Shaping a minibinder for a Sphingobium DUF2490 protein

The starting design is a 71-residue minibinder that lays two helices across the β-strands of its target, a DUF2490 domain-containing protein from Sphingobium.

Target: MMFAMREYICPTALAMLVLPFSARAADQEAQTWISAGGVAQIDDNDRVGIETSYRLRPADDQLLQRITLDHRIADGVQLGGGFAFVTSRKQKEMRFHQQLIIDLGVLQSRTRLEQRYIDSAARPAWRLRERIQLDIPLEKQRKWFLLTSAEFFFELHKPSAVQDSELVTTRQLIGLRHVLTPQLGIQLSYMRQHSFPDDRPDEVVHVPWLAIAWRL

Starting binder: MSSSESSSEKELRKALIRLSIAQIEGLIKNVEEFKESVKENSGDKDLVEQLEAGIKLLKKIKKIFEKKLKE

Predicted starting complex, target first:
């Protein structure tokens, strides 16, 4: 019997997406994220994404608002950009980003290159992020999906002579997505964020995350 | 456009478009307030120009959704 790759999830790739990173002696925090957003197909090749995410944090709540515009350049390949505003009582940040999205069945790769203007900083902080995501139907009617992802964040704005980039944060997510109607879905997930600051203990954040998503 | 769209499906679609417009409007308002703060505090002309460009793009996207709402 011939083994078809699209019918089977590679166990090694799945294990890498869900394995926790060790954070011994790390500062621990819990947050709750509540998000609402959607994607509108504005013509055959162009798509607008909208996201609002409210993040309940112990010291200072955070609001993220994002708009993306993506253009389909080939089957399963989109090239685009976005603009985000991230606010809390203590900080305001504007982000521009460029992104590449590659869809291969249940697998998605999303690459973002960000320019982050934090408060009134004179120059942006540059950050590269790569997300690998699996969105796996759990039954034939495609109403329930297992969602899992890993995302890696690399800082690029440091002019270090010996390093061009530094891994600064990882995110690992597992959740369930439920299709309520063809236009509307909900997601309940757990996300673990692990950060590696230079002169402080590692930080681990545990995030129950409720999201509402629509398609137009 | 589908003429077979049910009344409840049409009302849901319109509600989701209105929610999208509200999210865009909220973002525009917040970015406008931030732009004024940058002008008052630092006066960084390059950042203000980037914020103004962002606001113009957001307003264009809002108009696209407003057009879809009338369909």

Helix 1 runs from target Trp214 and Leu216 past Ile50 to Phe83 and Phe85. Helix 2 lies alongside it, reaching from target Tyr117 to Ile42. All structures and outcomes here are computed predictions, not measurements. Each trial swaps binder residues in the incumbent, the best design so far, and is compared with it.

1. What happens on swapping Arg13 to Lys and Leu16 to Val? In helix 1, Arg13 grazes target Leu216 and Leu16 rests on target Trp214. Predicted affinity is essentially unchanged, so the incumbent stays. Lys13 packs against target Leu216, and Val16 against both Trp214 and Leu216. The swaps preserve charge and hydrophobic character, which may explain the tolerance.

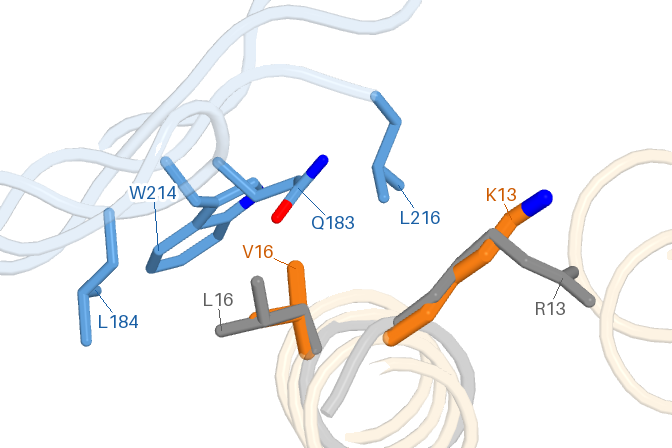
Arg13 to Lys and Leu16 to Val near target Trp214 and Leu216, with old side chains gray, new ones orange and target residues blue. The close-ups each come from a single predicted structure, whose polar contacts are dashed; a bond that most other predictions lack is treated as absent in the text.

2. How do Leu16 to Gln and Leu47 to Val fare? The leucines touch target Trp214 and Tyr117, respectively. The pair is predicted to impair binding severely and is dropped. Both replacements keep those partners, but binder Leu12 loses target Thr181. A polar amide may suit the hydrophobic patch around target Trp214 poorly, though the shorter Val47 could also be responsible.

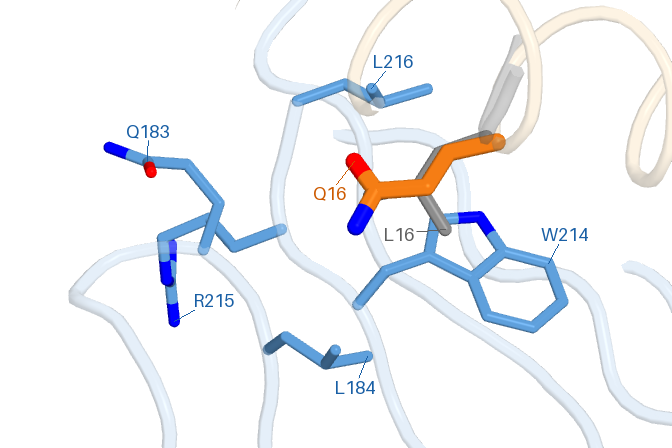
Leu16 to Gln beside target Leu184, Trp214 and Leu216.

3. What about Gln23 to Val with Leu47 to Gln? Gln23, midway along helix 1, hydrogen-bonds to target Thr52 and the Ala36 backbone while touching Ile50 and Trp214. Leu47 sits on target Tyr117. Predicted affinity decreases, and the incumbent holds. Val23 touches target Ile50 and Thr52 without hydrogen bonding, and Gln47 finds no stable partner. Either loss could matter.

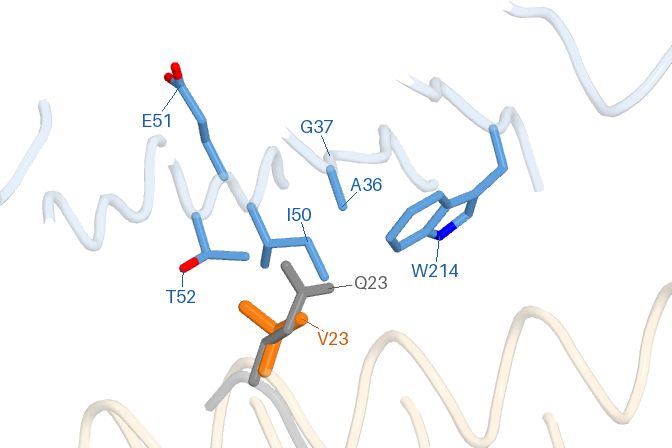
Gln23 to Val near target Ala36, Ile50, Thr52 and Trp214.

4. What follows from Glu9 to Gln and Phe34 to Tyr? Near opposite ends of helix 1, Glu9 has no lasting target contact, while Phe34 lies against target Phe85 and Lys92. The pair is predicted to improve binding and enters the incumbent. Gln9 brushes target Pro182 and Gln183. Tyr34 keeps the ring's packing and adds a hydrogen bond to the target Asp119 backbone. That bond may help, but neither swap is tested alone.

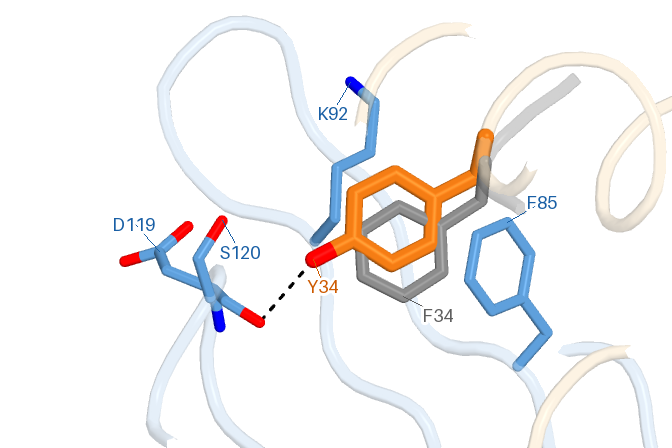
Phe34 to Tyr beside target Phe85, Lys92 and Asp119.

5. How does the design respond to Ser20 to Phe and Lys68 to Phe? Ser20 hydrogen-bonds to target Trp214, and Lys68, near the end of helix 2, skims target Ala40 and Gln41. Predicted affinity decreases sharply, so both are discarded. Phe20 meets target Gly38, Val39, Ala40, Ile50, Trp214 and Leu216, while Phe68 touches target Ile42. Despite the added contact, a ring may crowd the serine's site, and it cannot supply the hydrogen bond. Phe68 may share the blame.

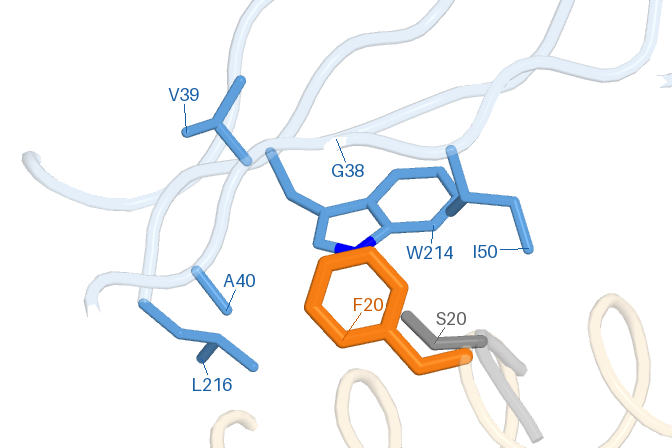
Ser20 to Phe among target Gly38, Val39, Ala40, Ile50, Trp214 and Leu216.

6. What comes of Leu27 to Phe and Tyr34 to Phe? Leu27 touches target Gln65 and Phe83. Tyr34 packs against target Phe85 and Lys92 and bonds to the Asp119 backbone. Predicted affinity increases, making this the incumbent. Phe27 spreads over target Gln65, Arg66, Ile67, Phe83, Ala84 and Phe85. Phe34 keeps its neighbours but loses the hydrogen bond. The likeliest explanation is that a broad ring at 27 fills this partly aromatic patch better.

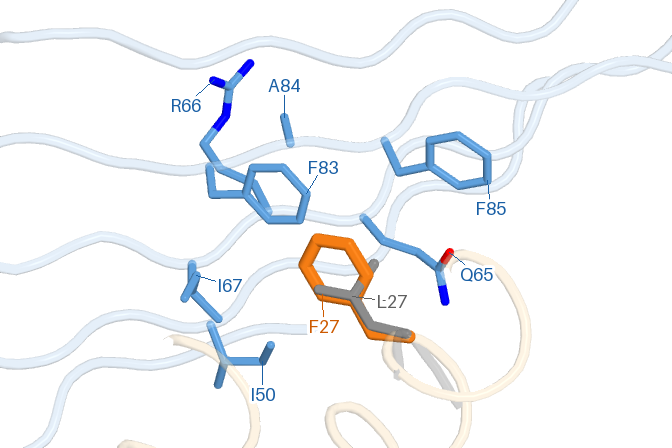
Leu27 to Phe amid target Gln65, Ile67, Phe83 and Phe85.

7. Where do Gln9 to Glu and Phe27 to Ile lead? Gln9 now hydrogen-bonds through its backbone to target Gln183, and Phe27 covers the patch just described. The combination is predicted to be harmful and is set aside. Glu9 has no steady partner. Ile27 retains target Gln65, Arg66 and Ile67 but misses Phe83, Ala84 and Phe85, suggesting that the ring's reach matters.

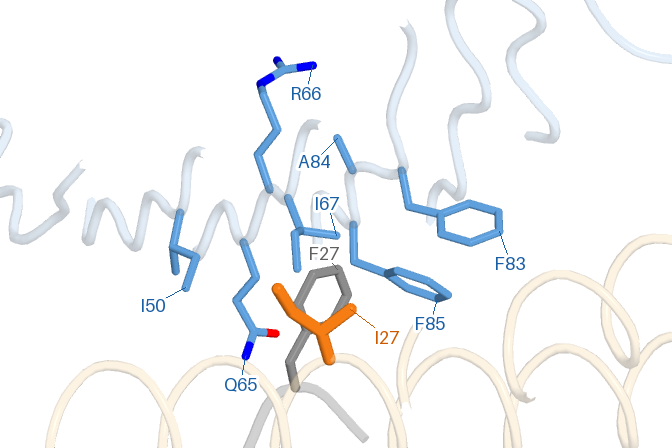
Phe27 to Ile near target Gln65, Ile67, Phe83 and Phe85.

8. What is the effect of Leu16 to Trp and Ile64 to Val? Leu16 contacts target Trp214 and Leu216, while Ile64 in helix 2 contacts target Ile42. The swaps are predicted to be harmless but bring no clear gain, leaving the incumbent in place. Trp16 trades target Leu216 for Leu184, and Val64 keeps its partner. Position 16 seems to accept hydrophobic side chains of quite different sizes.

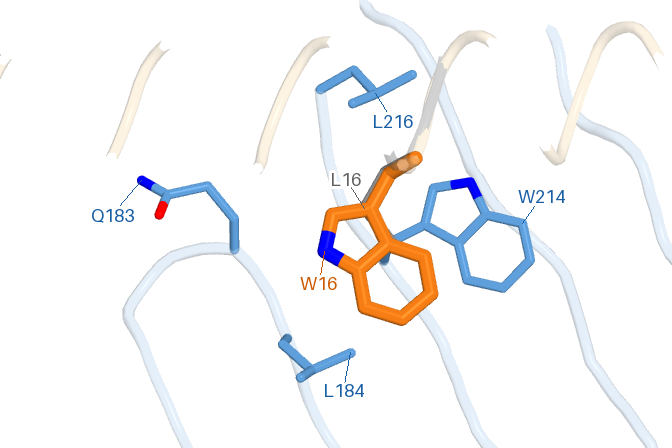
Leu16 to Trp beside target Leu184, Trp214 and Leu216.

9. How do Leu51 to Ser and Lys68 to Met play out? In helix 2, Leu51 rests on target Met94, while Lys68 touches target Ala40 and hydrogen-bonds to the Gln41 backbone. Together they are predicted to be helpful and are carried forward. Ser51 only grazes target Met94, and Met68 packs against target Ala40 and Leu216. Binder Asp44 gains a salt bridge to target Arg123. Methionine plausibly suits its nonpolar neighbours, while the smaller serine may let the helix resettle.

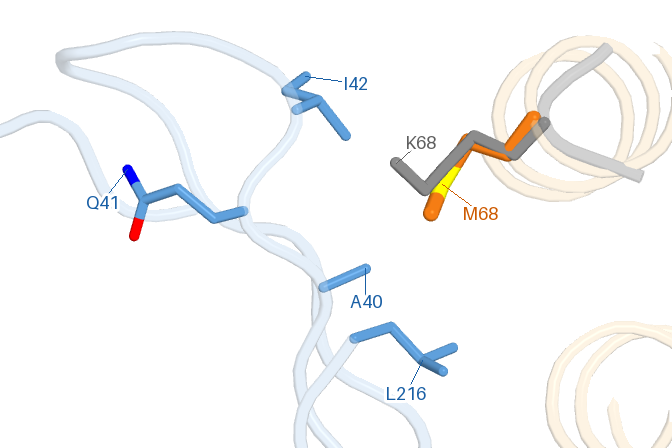
Lys68 to Met near target Ala40, Gln41 and Leu216.

10. What do Gln23 to Tyr and Gln50 to Phe do? Gln23 bonds to target Ala36 and Thr52, and Gln50 lies against target Met94, Phe96 and Tyr117. They are predicted to impair binding, and neither is kept. Tyr23 packs against target Ile50, Thr52 and Gln65 and bonds to the Glu51 and Arg66 backbones. Phe50 keeps the glutamine's partners, while binder Asp46 loses target Tyr117 and binder Leu47 loses target Arg123. A rigid ring at 50 may unsettle this end of helix 2.

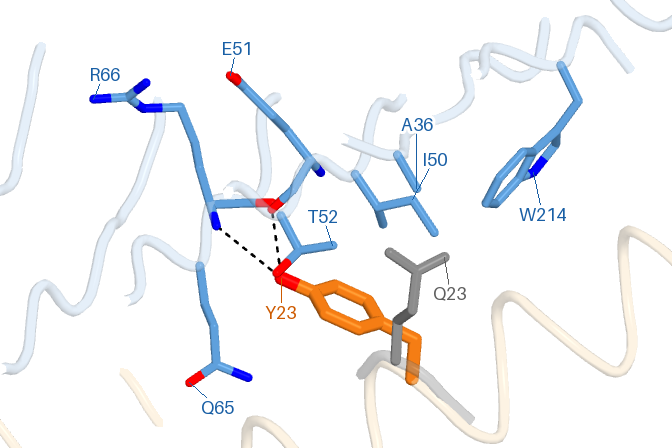
Gln23 to Tyr near target Ile50, Glu51, Thr52, Gln65 and Arg66.

11. What results from Arg13 to Leu and Leu19 to Gln? Arg13 lies on target Leu216, and Leu19 on target Trp214. Predicted affinity barely moves, and the incumbent remains. Both new residues keep those partners, suggesting that position 13 needs no charge and position 19 can accept a polar group.

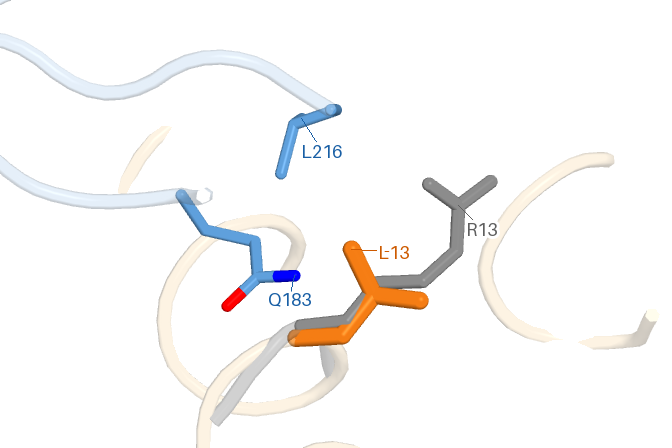
Arg13 to Leu beside target Gln183 and Leu216.

12. How does Phe27 to Leu work with Ser51 to Gln? Phe27 spans the target patch from Gln65 to Phe85, and Ser51 brushes target Met94. Predicted affinity decreases, so the swaps are rejected. Leu27 reaches only target Gln65, Phe83 and Phe85. Gln51 packs against target Met94, and binder Asp44 loses its salt bridge. This fits a preference for a ring at 27, although added bulk at 51 may contribute.

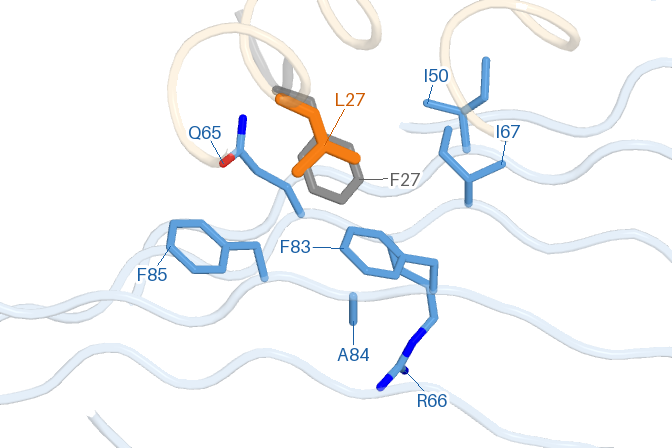
Phe27 to Leu among target Gln65, Ile67, Phe83 and Phe85.

13. What if Glu5 to Leu accompanies Gln23 to Tyr? Glu5, in the loop before helix 1, skims target Gln183, while Gln23 bonds to target Ala36 and Thr52. The pair is predicted to be neutral and is not adopted. Leu5 has no stable contact, and Tyr23 again bonds to the target Glu51 and Arg66 backbones. These replacement bonds may make tyrosine acceptable, which points to Phe50 as the likelier problem in trial 10.

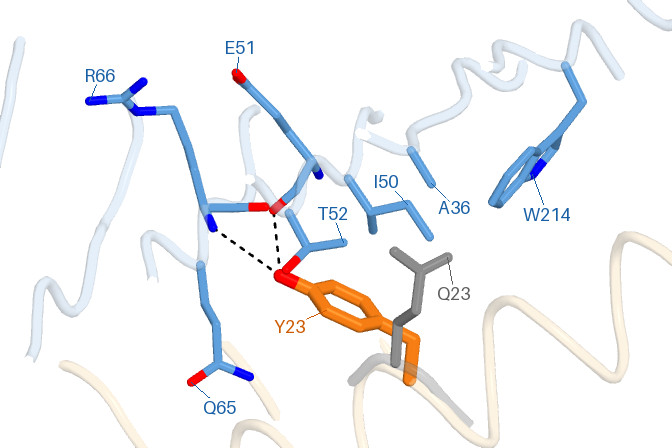
Gln23 to Tyr beside target Ala36, Glu51, Thr52 and Arg66.

14. What happens with Asp44 to Glu and Phe65 to Met? Asp44, between the helices, forms a salt bridge with target Arg123. Phe65 touches target Ala40 and Val48. Predicted affinity stays about level, and the incumbent stands. Glu44 preserves the bridge, while Met65 retains only target Ala40. Keeping an acid at one site and a hydrophobe at the other may be enough.

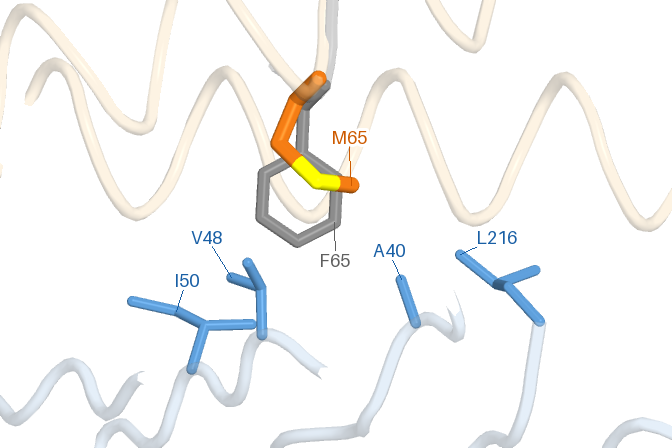
Phe65 to Met near target Ala40, Val48 and Ile50.

15. How do Gln9 to Glu and Ile24 to Val compare? The Gln9 backbone bonds to target Gln183, and Ile24 rests on target Ile50. The swaps are predicted to leave binding much as it was and are not kept. Glu9 just grazes target Gln183, and Val24 keeps its partner. Glutamate's apparent tolerance here implicates Ile27 in trial 7.

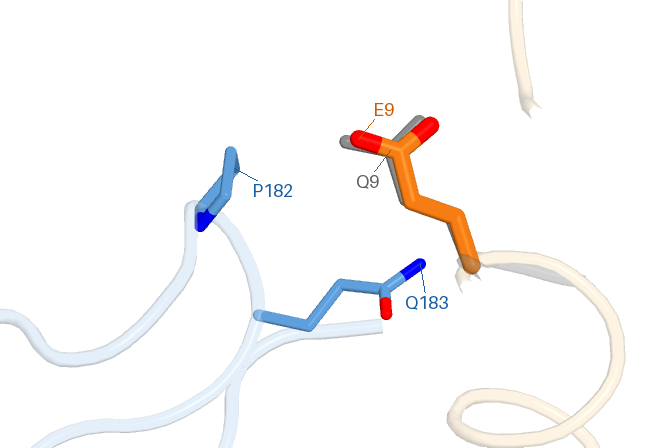
Gln9 to Glu beside target Pro182 and Gln183.

The best design comes from trial 9. It carries Glu9 to Gln, Leu27 to Phe, Leu51 to Ser and Lys68 to Met, with position 34 back to Phe. Its interface is confidently modelled, and it is predicted to bind far better than the start.

Final binder: MSSSESSSQKELRKALIRLSIAQIEGFIKNVEEFKESVKENSGDKDLVEQSEAGIKLLKKIKKIFEKMLKE

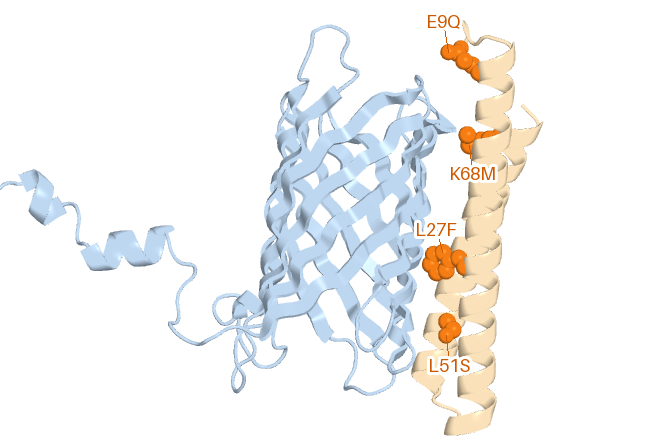
The final complex, with the target pale blue, the binder pale orange and side chains that differ from the start as orange spheres.

What does this target want? Since swaps came in pairs, each preference is an inference. Along binder helix 1, the predictions favor Phe27 over target Ile67, Phe83 and Phe85, with another aromatic at 34. Beside target Trp214, they favor a hydrophobe at binder position 16 and a small hydrogen-bonding residue at 20. Position 23 suits a side chain that can hydrogen-bond to the target's strands, either Gln or Tyr.

Further along the binder, the favored design has an acid at 44 facing target Arg123, Gln at 50 and a small residue at 51. Nonpolar residues at 64, 65 and 68 cover the target's Ala40, Ile42 and Val48 region. Binder positions 9, 13 and 19 appear forgiving. The predictions argue against Leu or Ile at 27, Val at 23, Gln at 16 and Phe at 20 or 50, and they suggest caution in replacing Leu47.